A proline at the start of a helix marked this site on a bacterial CoA-binding domain-containing protein, its ring set between an arginine-bearing loop and a hydrophobic patch. Facing it was a 63-residue minibinder.

Target sequence: MMEQVLRSMRTIAVVGASDRPDRPSHGVATYLQRAGFRVFAVNPKLSGELFGNPVYAALEDIPEPIDVVDVFRRPEDVPPVVESAIAVRAKAVWLQLGITNANAEARARDAGLSVVANRCLKVEHARLP

Starting binder: RVYIDFAELPLPEEESSEEIEEYLRDLERLIAEAKASGDPDDLDAEHEYKAYYNYYKEALESR

In silico complex, binder last:
Amino acid sequence: MMEQVLRSMRTIAVVGASDRPDRPSHGVATYLQRAGFRVFAVNPKLSGELFGNPVYAALEDIPEPIDVVDVFRRPEDVPPVVESAIAVRAKAVWLQLGITNANAEARARDAGLSVVANRCLKVEHARLP
Amino acid sequence: RVYIDFAELPLPEEESSEEIEEYLRDLERLIAEAKASGDPDDLDAEHEYKAYYNYYKEALESR
Repeated sequence: MMEQVLRSMRTIAVVGASDRPDRPSHGVATYLQRAGFRVFAVNPKLSGELFGNPVYAALEDIPEPIDVVDVFRRPEDVPPVVESAIAVRAKAVWLQLGITNANAEARARDAGLSVVANRCLKVEHARLP
Repeated sequence: RVYIDFAELPLPEEESSEEIEEYLRDLERLIAEAKASGDPDDLDAEHEYKAYYNYYKEALESR
């Protein structure tokens, strides 16, 4: 499941994206852009452009299908992100290092999404043979 | 301010124990700065840095 997500993904929405270069969320998004993925920053507190695309305030605002919703939010803030991912028919939800929420993960799986939690998308992509 | 390039950060298995210890020290400083700032965005940064700290610490301790 994780390997299939990594090998099939092309479009990635980074929820909780940062414009500060010293943040893991910014570094992971930068890596993914450099690796050739289409990266969309989602953060209602930001504007302008990041990673080659406009910044979006909400996942629903992105004008194309999303393969992976890459989540940099506190565990307690995960549930509304999962609901948005379901609503836009994303293929997978990826909760970054230190982020788990059992109920939200179950909710996403029950809706048919692939779920990875407490792993770094950059690390797992870099490890692929 | 301590700077870590998270886009280029090597995998733990690619680093010596001494290099991991340096990353842990840098992360401790970043955590302390985020905690002390009182900025809500820096409190989110504190969570991210702690996740990386625990990740590298576990890798070091498994050796």

That proline, the target's P24, met both the binder's long opening loop and its second helix. Each candidate below made a few swaps in the incumbent, the best design up to that point, and was compared with it. All structures and changes in binding came from computer prediction, with nothing measured at the bench.

## Candidate 1: A7->D and H47->N

In the binder's loop, A7 rested against the target's G27 and T30. On the second helix, H47 touched target P75 and hydrogen-bonded to the backbone of G98. With both swapped, predicted affinity fell sharply, and the starting design stayed.

D7 found a hydrogen bond to target H26, but N47 lost the histidine's contacts and only grazed R74. Either that loss or a charge in alanine's snug spot could have been responsible.

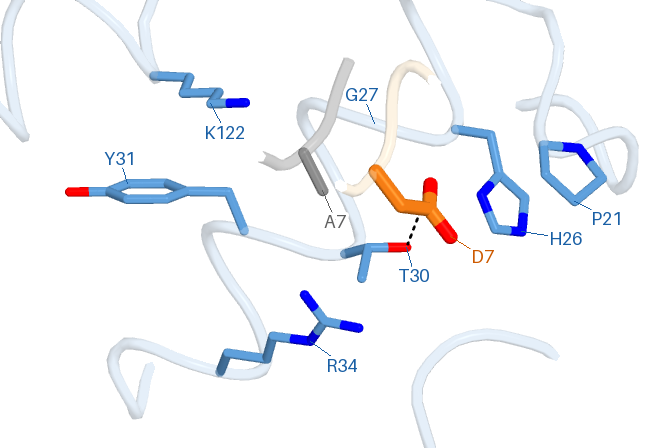
A7->D near target H26, G27 and T30, with the old side chain gray, the new one orange and target residues blue. Each close-up shows one of several predicted models, with close polar atoms joined by dashes; the text counts only contacts that most of the models share.

## Candidate 2: F6->M and Y49->E

Loop residue F6 lay across the target's D22, R23 and P24, while helix residue Y49 touched P24 and bonded to the D22 backbone. Computed binding hardly moved, and neither swap was kept.

M6 covered the same stretch and added a backbone hydrogen bond to target K122. E49 still reached P24 but lost the tyrosine's bond. Neither aromatic ring appeared essential.

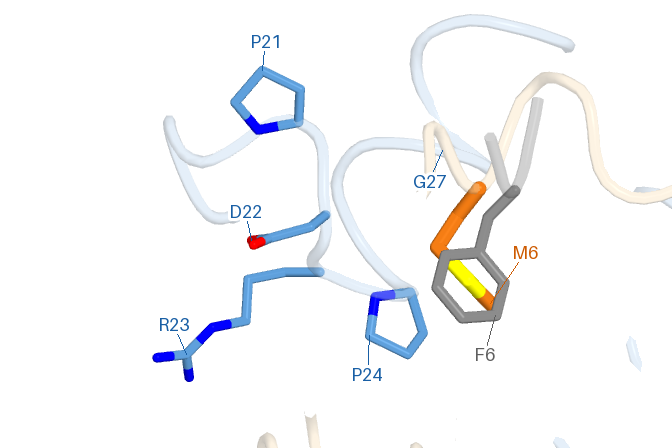
F6->M beside target D22, R23 and P24.

## Candidate 3: H47->V and Y52->F

These helix swaps replaced H47, the partner of target P75 and G98, and Y52, which spanned target P24 and L97. The predicted effect was neutral, so the incumbent stood.

F52 preserved the tyrosine's packing, suggesting that the hydroxyl was dispensable. V47 made no lasting contact, which hinted that histidine had contributed little.

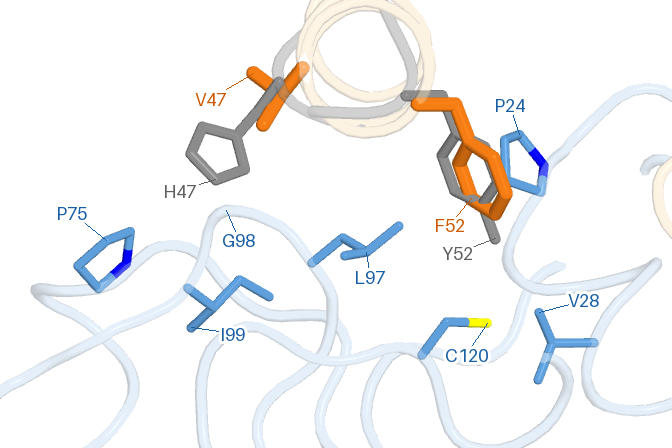
Y52->F and H47->V with target P24, P75, L97 and G98.

## Candidate 4: E8->Y, D44->Q and E48->M

Loop residue E8 formed a salt bridge with target R34, as helix residue D44 did with target R74. The binder's E48 lay against P24 and F72 and hydrogen-bonded to S25. Replacing these acids was expected to reduce affinity, and the candidate was dropped.

Y8 still engaged R34, Q44 turned to F72, and M48 nestled among P24, F72 and I99. Neutral side chains probably complemented this arginine-rich surface less well, though no single swap could be blamed.

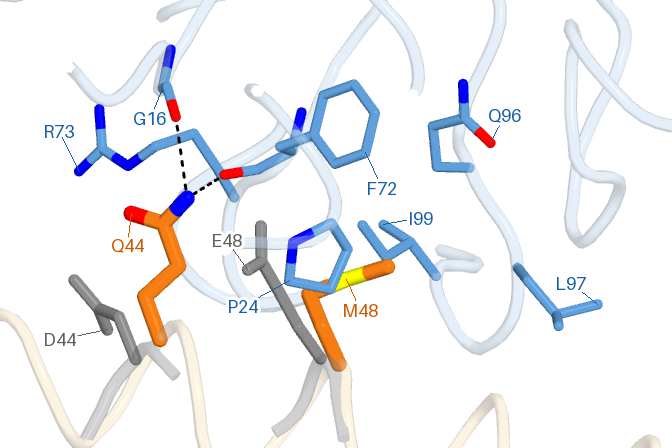
E48->M and D44->Q near target P24, F72 and I99.

## Candidate 5: L43->Q and H47->F

On the second helix, L43 only brushed target R74, and H47 sat a turn away against target P75 and G98. Computed binding went up, making this the new incumbent.

F47 gave up the G98 hydrogen bond and settled against P75 and I99, a nonpolar pair that plausibly suited a phenyl ring. Q43 bonded to R74 through its backbone, and the binder's D41 gained salt bridges to target R20 and R23, so the credit may have been shared.

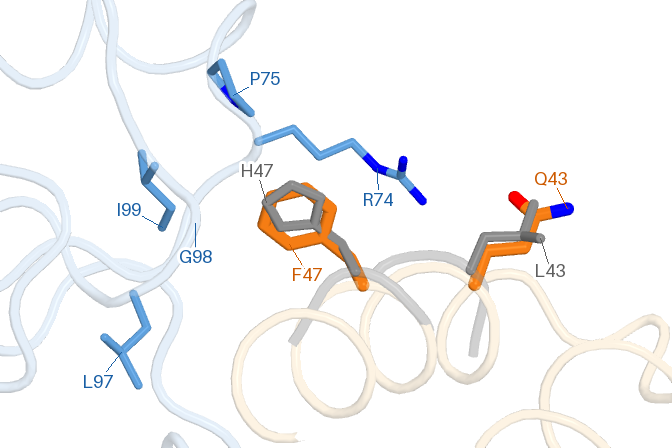
H47->F and L43->Q beside target R74, P75 and I99.

## Candidate 6: L9->V and L11->P

In the loop, the backbone of L9 bonded to target K122, and L11 leaned on target V123, A126 and R127. The pair of swaps was expected to enhance affinity, and both were carried forward.

V9 and P11 kept those same partners. Nearby, the binder's F6 gained a backbone bond to K122, and A7 reached target Y31. Proline restricts backbone motion, so one possible explanation was a loop held in a better-fitting shape.

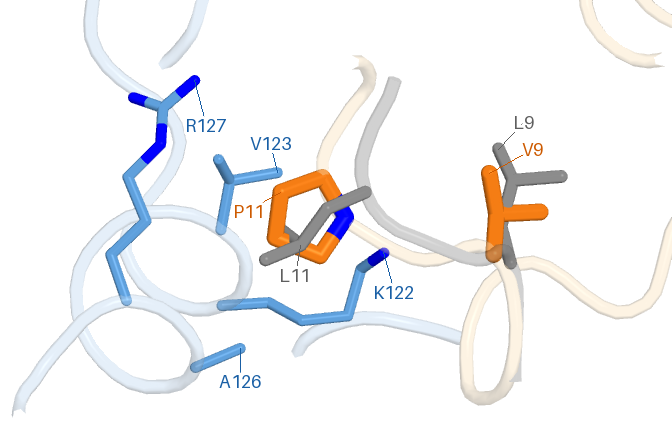
L11->P and L9->V along target K122, V123, A126 and R127.

## Candidate 7: R1->I and P12->V

Both loop residues were peripheral, with R1 skimming target D22 and P12 skimming target R127. The predicted effect was negative, and the incumbent remained.

I1 had no stable partner, and V12 stayed marginal. However, the binder's F6, A7 and P11 lost their respective contacts with K122, Y31 and V123. Removing a proline may have loosened the surrounding loop.

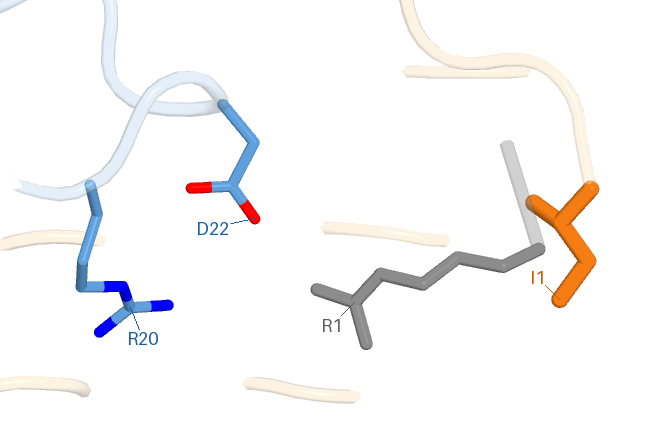
R1->I near target R20 and D22.

## Candidate 8: V9->L and F47->H

These swaps restored starting residues at V9, whose backbone bonded to target K122, and F47, which covered target P75 and I99. Predicted affinity fell, so V9 and F47 stayed.

H47 touched R74 and P75 but missed I99. L9 retained its bond, yet the binder's A7 slipped off Y31, and P11 off A126 and R127. Both reversals could have contributed.

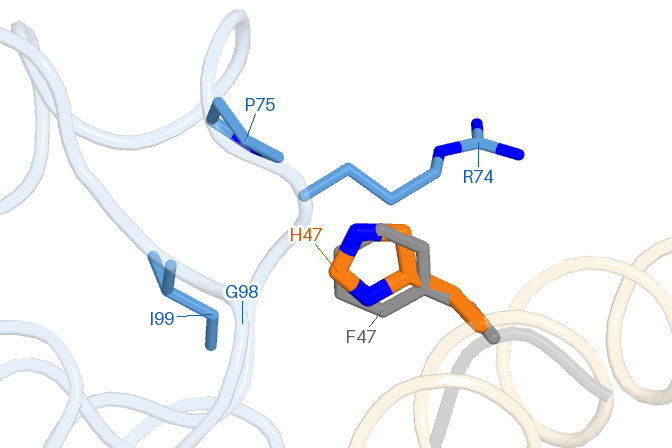
F47->H among target R74, P75, G98 and I99.

## Candidate 9: Y49->E and Y52->R

Both helix tyrosines touched target P24, with Y49 also bonding to the D22 backbone and Y52 reaching L97 and C120. Computed binding went down steeply, and the swaps were discarded.

E49 and R52 still met P24, but R52 brought positive charge close to target K122, and the binder's E48 lost its R23 salt bridge and a bond to S25. Since Y49->E had been tolerated in candidate 2, arginine was the likelier culprit.

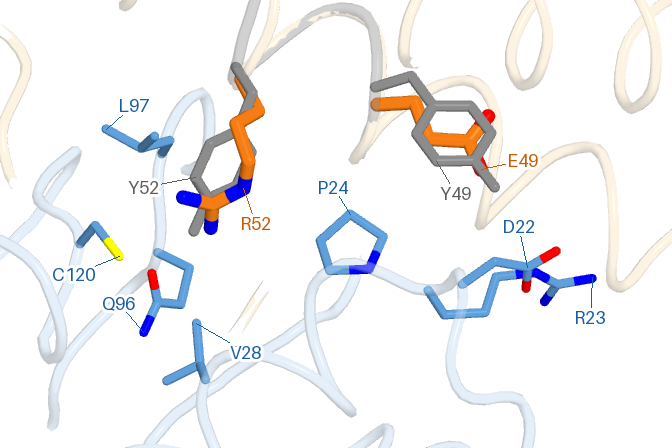
Y52->R and Y49->E around target D22, P24, L97 and C120.

## Candidate 10: I4->L, E13->Q and Y55->R

In the loop, I4 grazed target P21, and E13 formed a salt bridge with target R127. Helix residue Y55 hydrogen-bonded to that arginine and rested on L97. This combination was expected to hurt badly and was set aside.

L4 remained peripheral, Q13 lost the bridge, and R55, though still on L97, sat near target R119 and R127. Removing an acid while adding a base probably turned local attraction into repulsion.

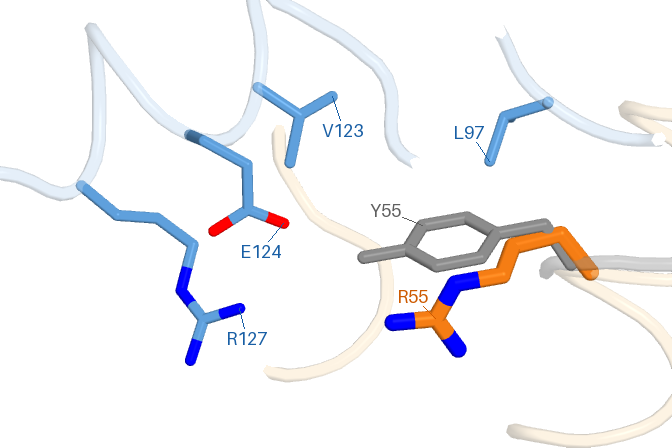
Y55->R beside target L97, V123 and R127.

## Candidate 11: P12->H, A51->I and Y52->R

Loop residue P12 scarcely reached target R127. On the helix, A51 sat against target L97, and Y52 against P24, L97 and C120. Predicted affinity plunged, leaving the incumbent in place.

The binder could not be positioned reliably, so there were no contacts to explain the result. Arginine at 52 was again a suspect, as was crowding from the larger isoleucine at 51.

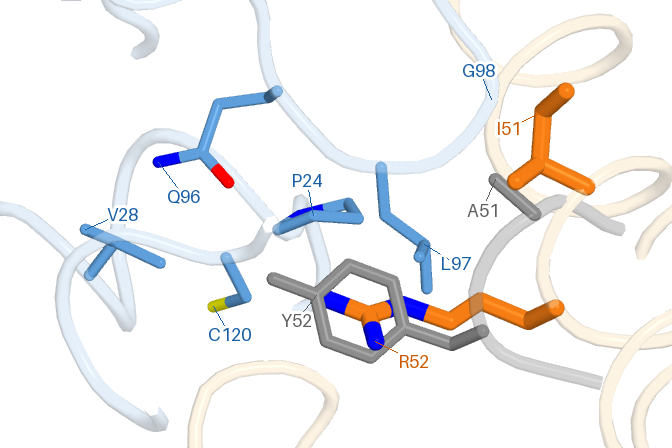
Y52->R and A51->I with target P24, L97 and C120.

## Candidate 12: E14->N, Q43->K and Y55->F

Loop residue E14 had no regular partner. On the helix, the backbone of Q43 bonded to target R74, while Y55 touched L97 and bonded to R127. Predicted affinity rose, and all three swaps entered the incumbent.

N14 stayed free and K43 kept the backbone bond. F55 exchanged the R127 hydrogen bond for contact with target V123 alongside L97. A better hydrophobic fit was the most visible explanation, although that swap was never tested alone.

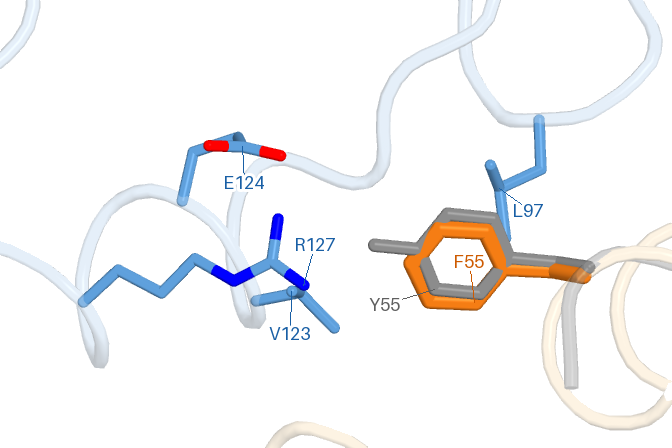
Y55->F near target L97, V123 and R127.

## Candidate 13: K43->L and Y52->Q

Helix residue K43 held target R74 through its backbone, and Y52 lay among target P24, L97 and C120. Computed binding was essentially unchanged, and the incumbent carried on.

L43 made the same bond, as befits a main-chain interaction. Q52 retained only P24, while the binder's D41 gained a backbone bond to R23. Position 52 apparently could manage without a ring.

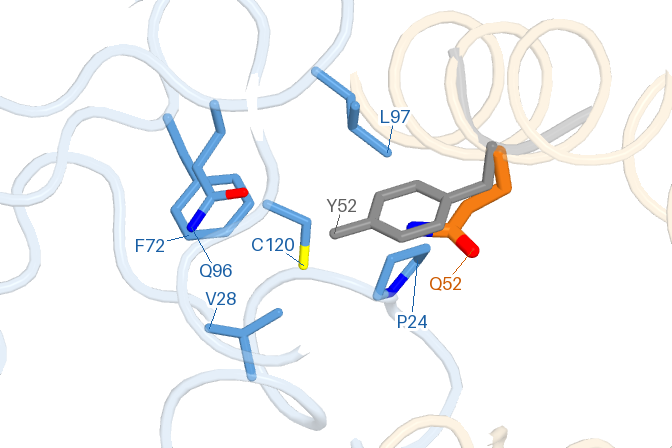
Y52->Q amid target P24, L97 and C120.

## Candidate 14: F6->E and A7->E

In the loop, F6 covered target D22 through P24 and bonded to K122, while A7 fitted against G27, T30 and Y31. The two glutamates were expected to hurt, and neither was adopted.

E6 lost steady contact, and E7 formed a salt bridge with K122. The loop seemed to slide, bringing the binder's E8 onto G27 and V9 onto P24. Even on a basic target, this stretch probably preferred nonpolar side chains.

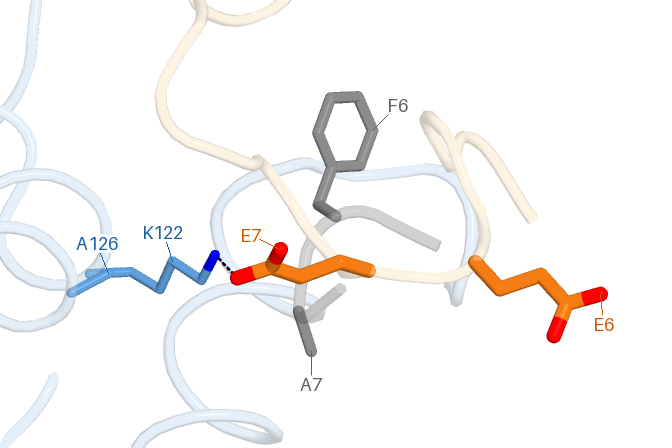
A7->E and F6->E near target K122 and A126, with the old binder laid onto the new pose.

## Candidate 15: V2->P, E8->A and E19->Q

Neither V2 in the loop nor E19 on the first helix consistently touched the target, whereas E8 paired with target R34. Predicted affinity held level, and the swaps were left behind.

None of the replacements made a lasting contact. The R34 salt bridge thus looked expendable, perhaps because water competes well for exposed charges.

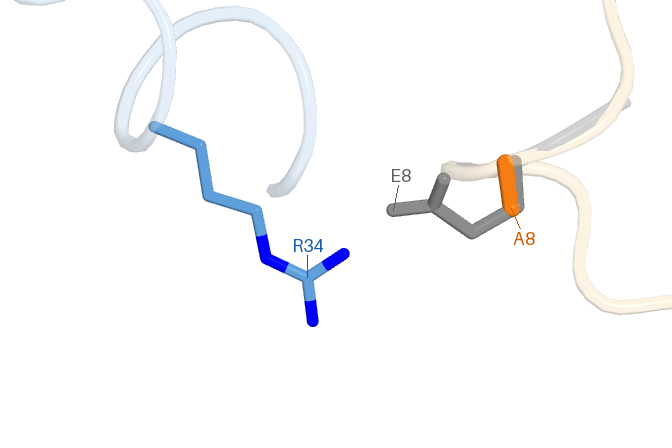
E8->A opposite target R34.

## Candidate 16: V2->P, A51->G and Y52->H

Loop residue V2 had no stable partner. Helix residues A51 and Y52 shared target L97, with Y52 also meeting P24 and C120. The predicted effect was negligible, so nothing was carried forward.

P2 remained unengaged, G51 only brushed L97 and G98, and H52 still spanned P24 and L97. Smaller side chains seemed acceptable here, though a new salt bridge from binder R1 to target D22 may have offset some loss.

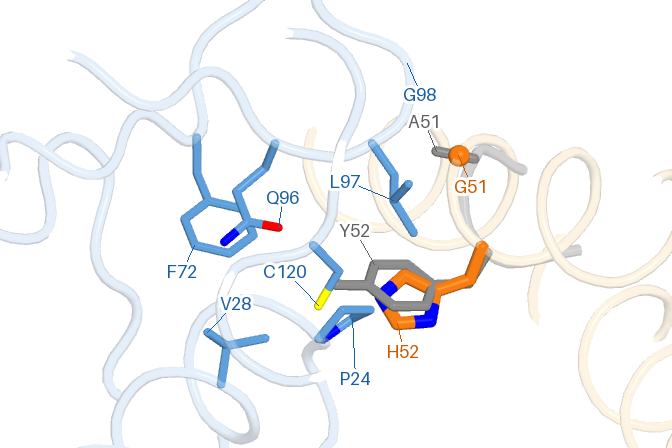
Y52->H and A51->G beside target P24, L97 and G98.

## Candidate 17: Y49->W and Y52->I

The helix tyrosines flanked target P24, Y49 bonding to the D22 backbone and Y52 extending to L97 and C120. Computed binding went down, and both tyrosines were retained.

W49 preserved the bond, but I52 touched only P24, and the binder's E48 lost its hydrogen bonds to target S25. Glutamine at 52 had shed the same packing harmlessly, so the cause more likely lay in tryptophan's bulk or isoleucine's branching disturbing the neighbors.

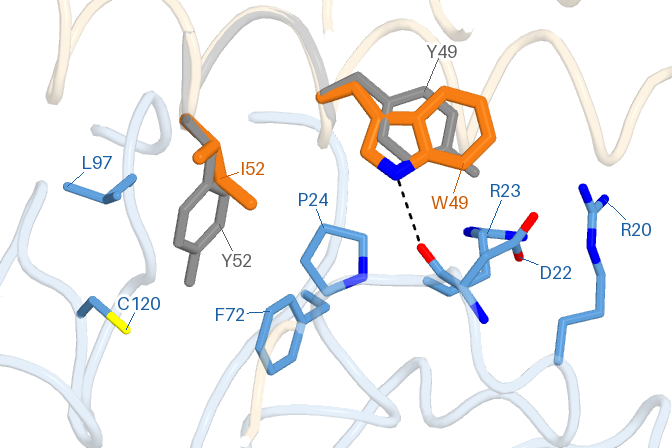
Y49->W and Y52->I around target D22, P24 and L97.

## Candidate 18: E13->N, E48->Y and A51->V

Loop residue E13 paired with target R127. On the helix, E48 bridged to target R23, bonded to S25 and lay against P24 and F72, while A51 touched L97. The swaps were expected to reduce affinity severely and were rejected.

No trustworthy arrangement of the complex emerged, leaving the cause uncertain. Losing two engaged acids and forcing larger side chains against the target were both plausible reasons.

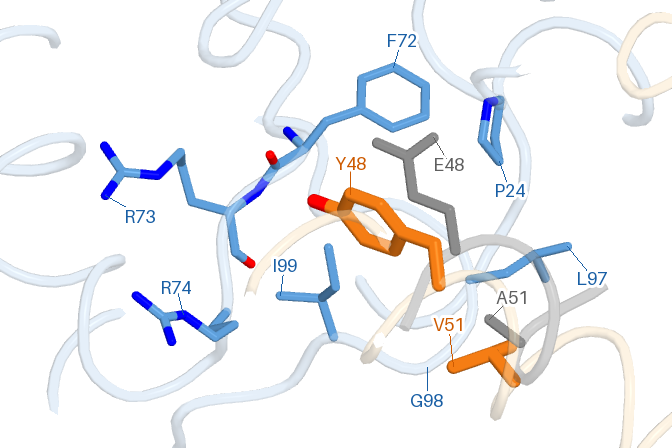
E48->Y and A51->V with target P24, F72 and L97.

## Candidate 19: F6->W and E8->K

In the loop, F6 lay over target D22, R23 and P24, and E8 paired with target R34. Computed binding stayed about where it was, and so the incumbent held.

W6 rested on P24 and G27, bonded to the D22 backbone and kept the main-chain link to K122. K8 hardly reached R34. Position 6 again seemed to accept another large hydrophobic residue, and position 8 to need no acid.

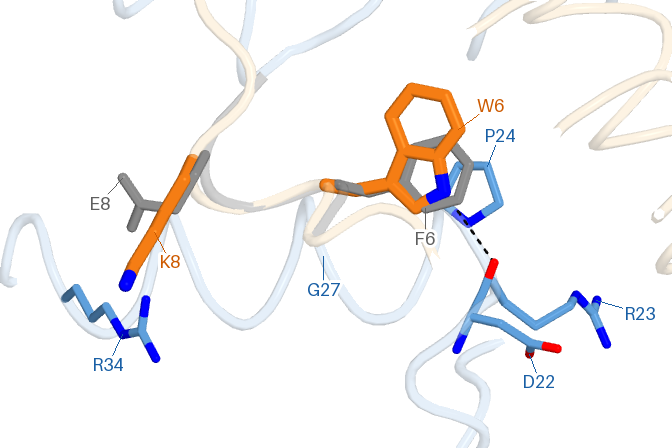
F6->W and E8->K near target D22, P24, G27 and R34.

## What the target wanted

Candidate 12 was the best design overall, with predicted affinity far above the start. It carried L9->V, L11->P, E14->N, L43->K (by way of glutamine), H47->F and Y55->F.

Final binder: RVYIDFAEVPPPENESSEEIEEYLRDLERLIAEAKASGDPDDKDAEFEYKAYYNFYKEALESR

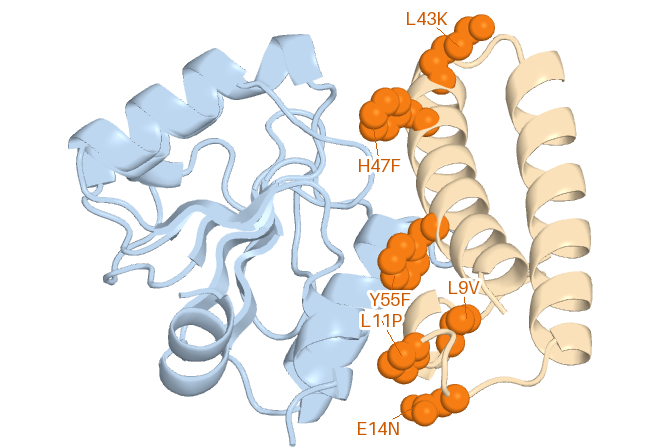
The final complex, with the target pale blue, the binder pale orange and side chains that differ from the start as orange spheres.

On the binder's second helix, the predictions favored phenylalanine at 47 against target P75 and I99, and at 55 against L97 and V123, although each arrived with other swaps. They also favored a small residue at 51. Tyrosines at 49 and 52 served well around target P24, with several substitutes tolerated. Acids at binder positions 13, 41, 42, 44 and 48 matched the target's arginines, and E48 also hydrogen-bonded to S25.

In the loop, the predictions favored a large hydrophobic residue at 6, alanine at 7, valine at 9 and prolines at 11 and 12, with the backbone holding target K122. Positions 8 and 43 were permissive.

The features to avoid, judging from combinations that lowered computed binding, were acids at 6 and 7, bulk at 51, loss of the acids at 13, 44 and 48, and especially arginine at 52 or 55, close to the target's own positive charges.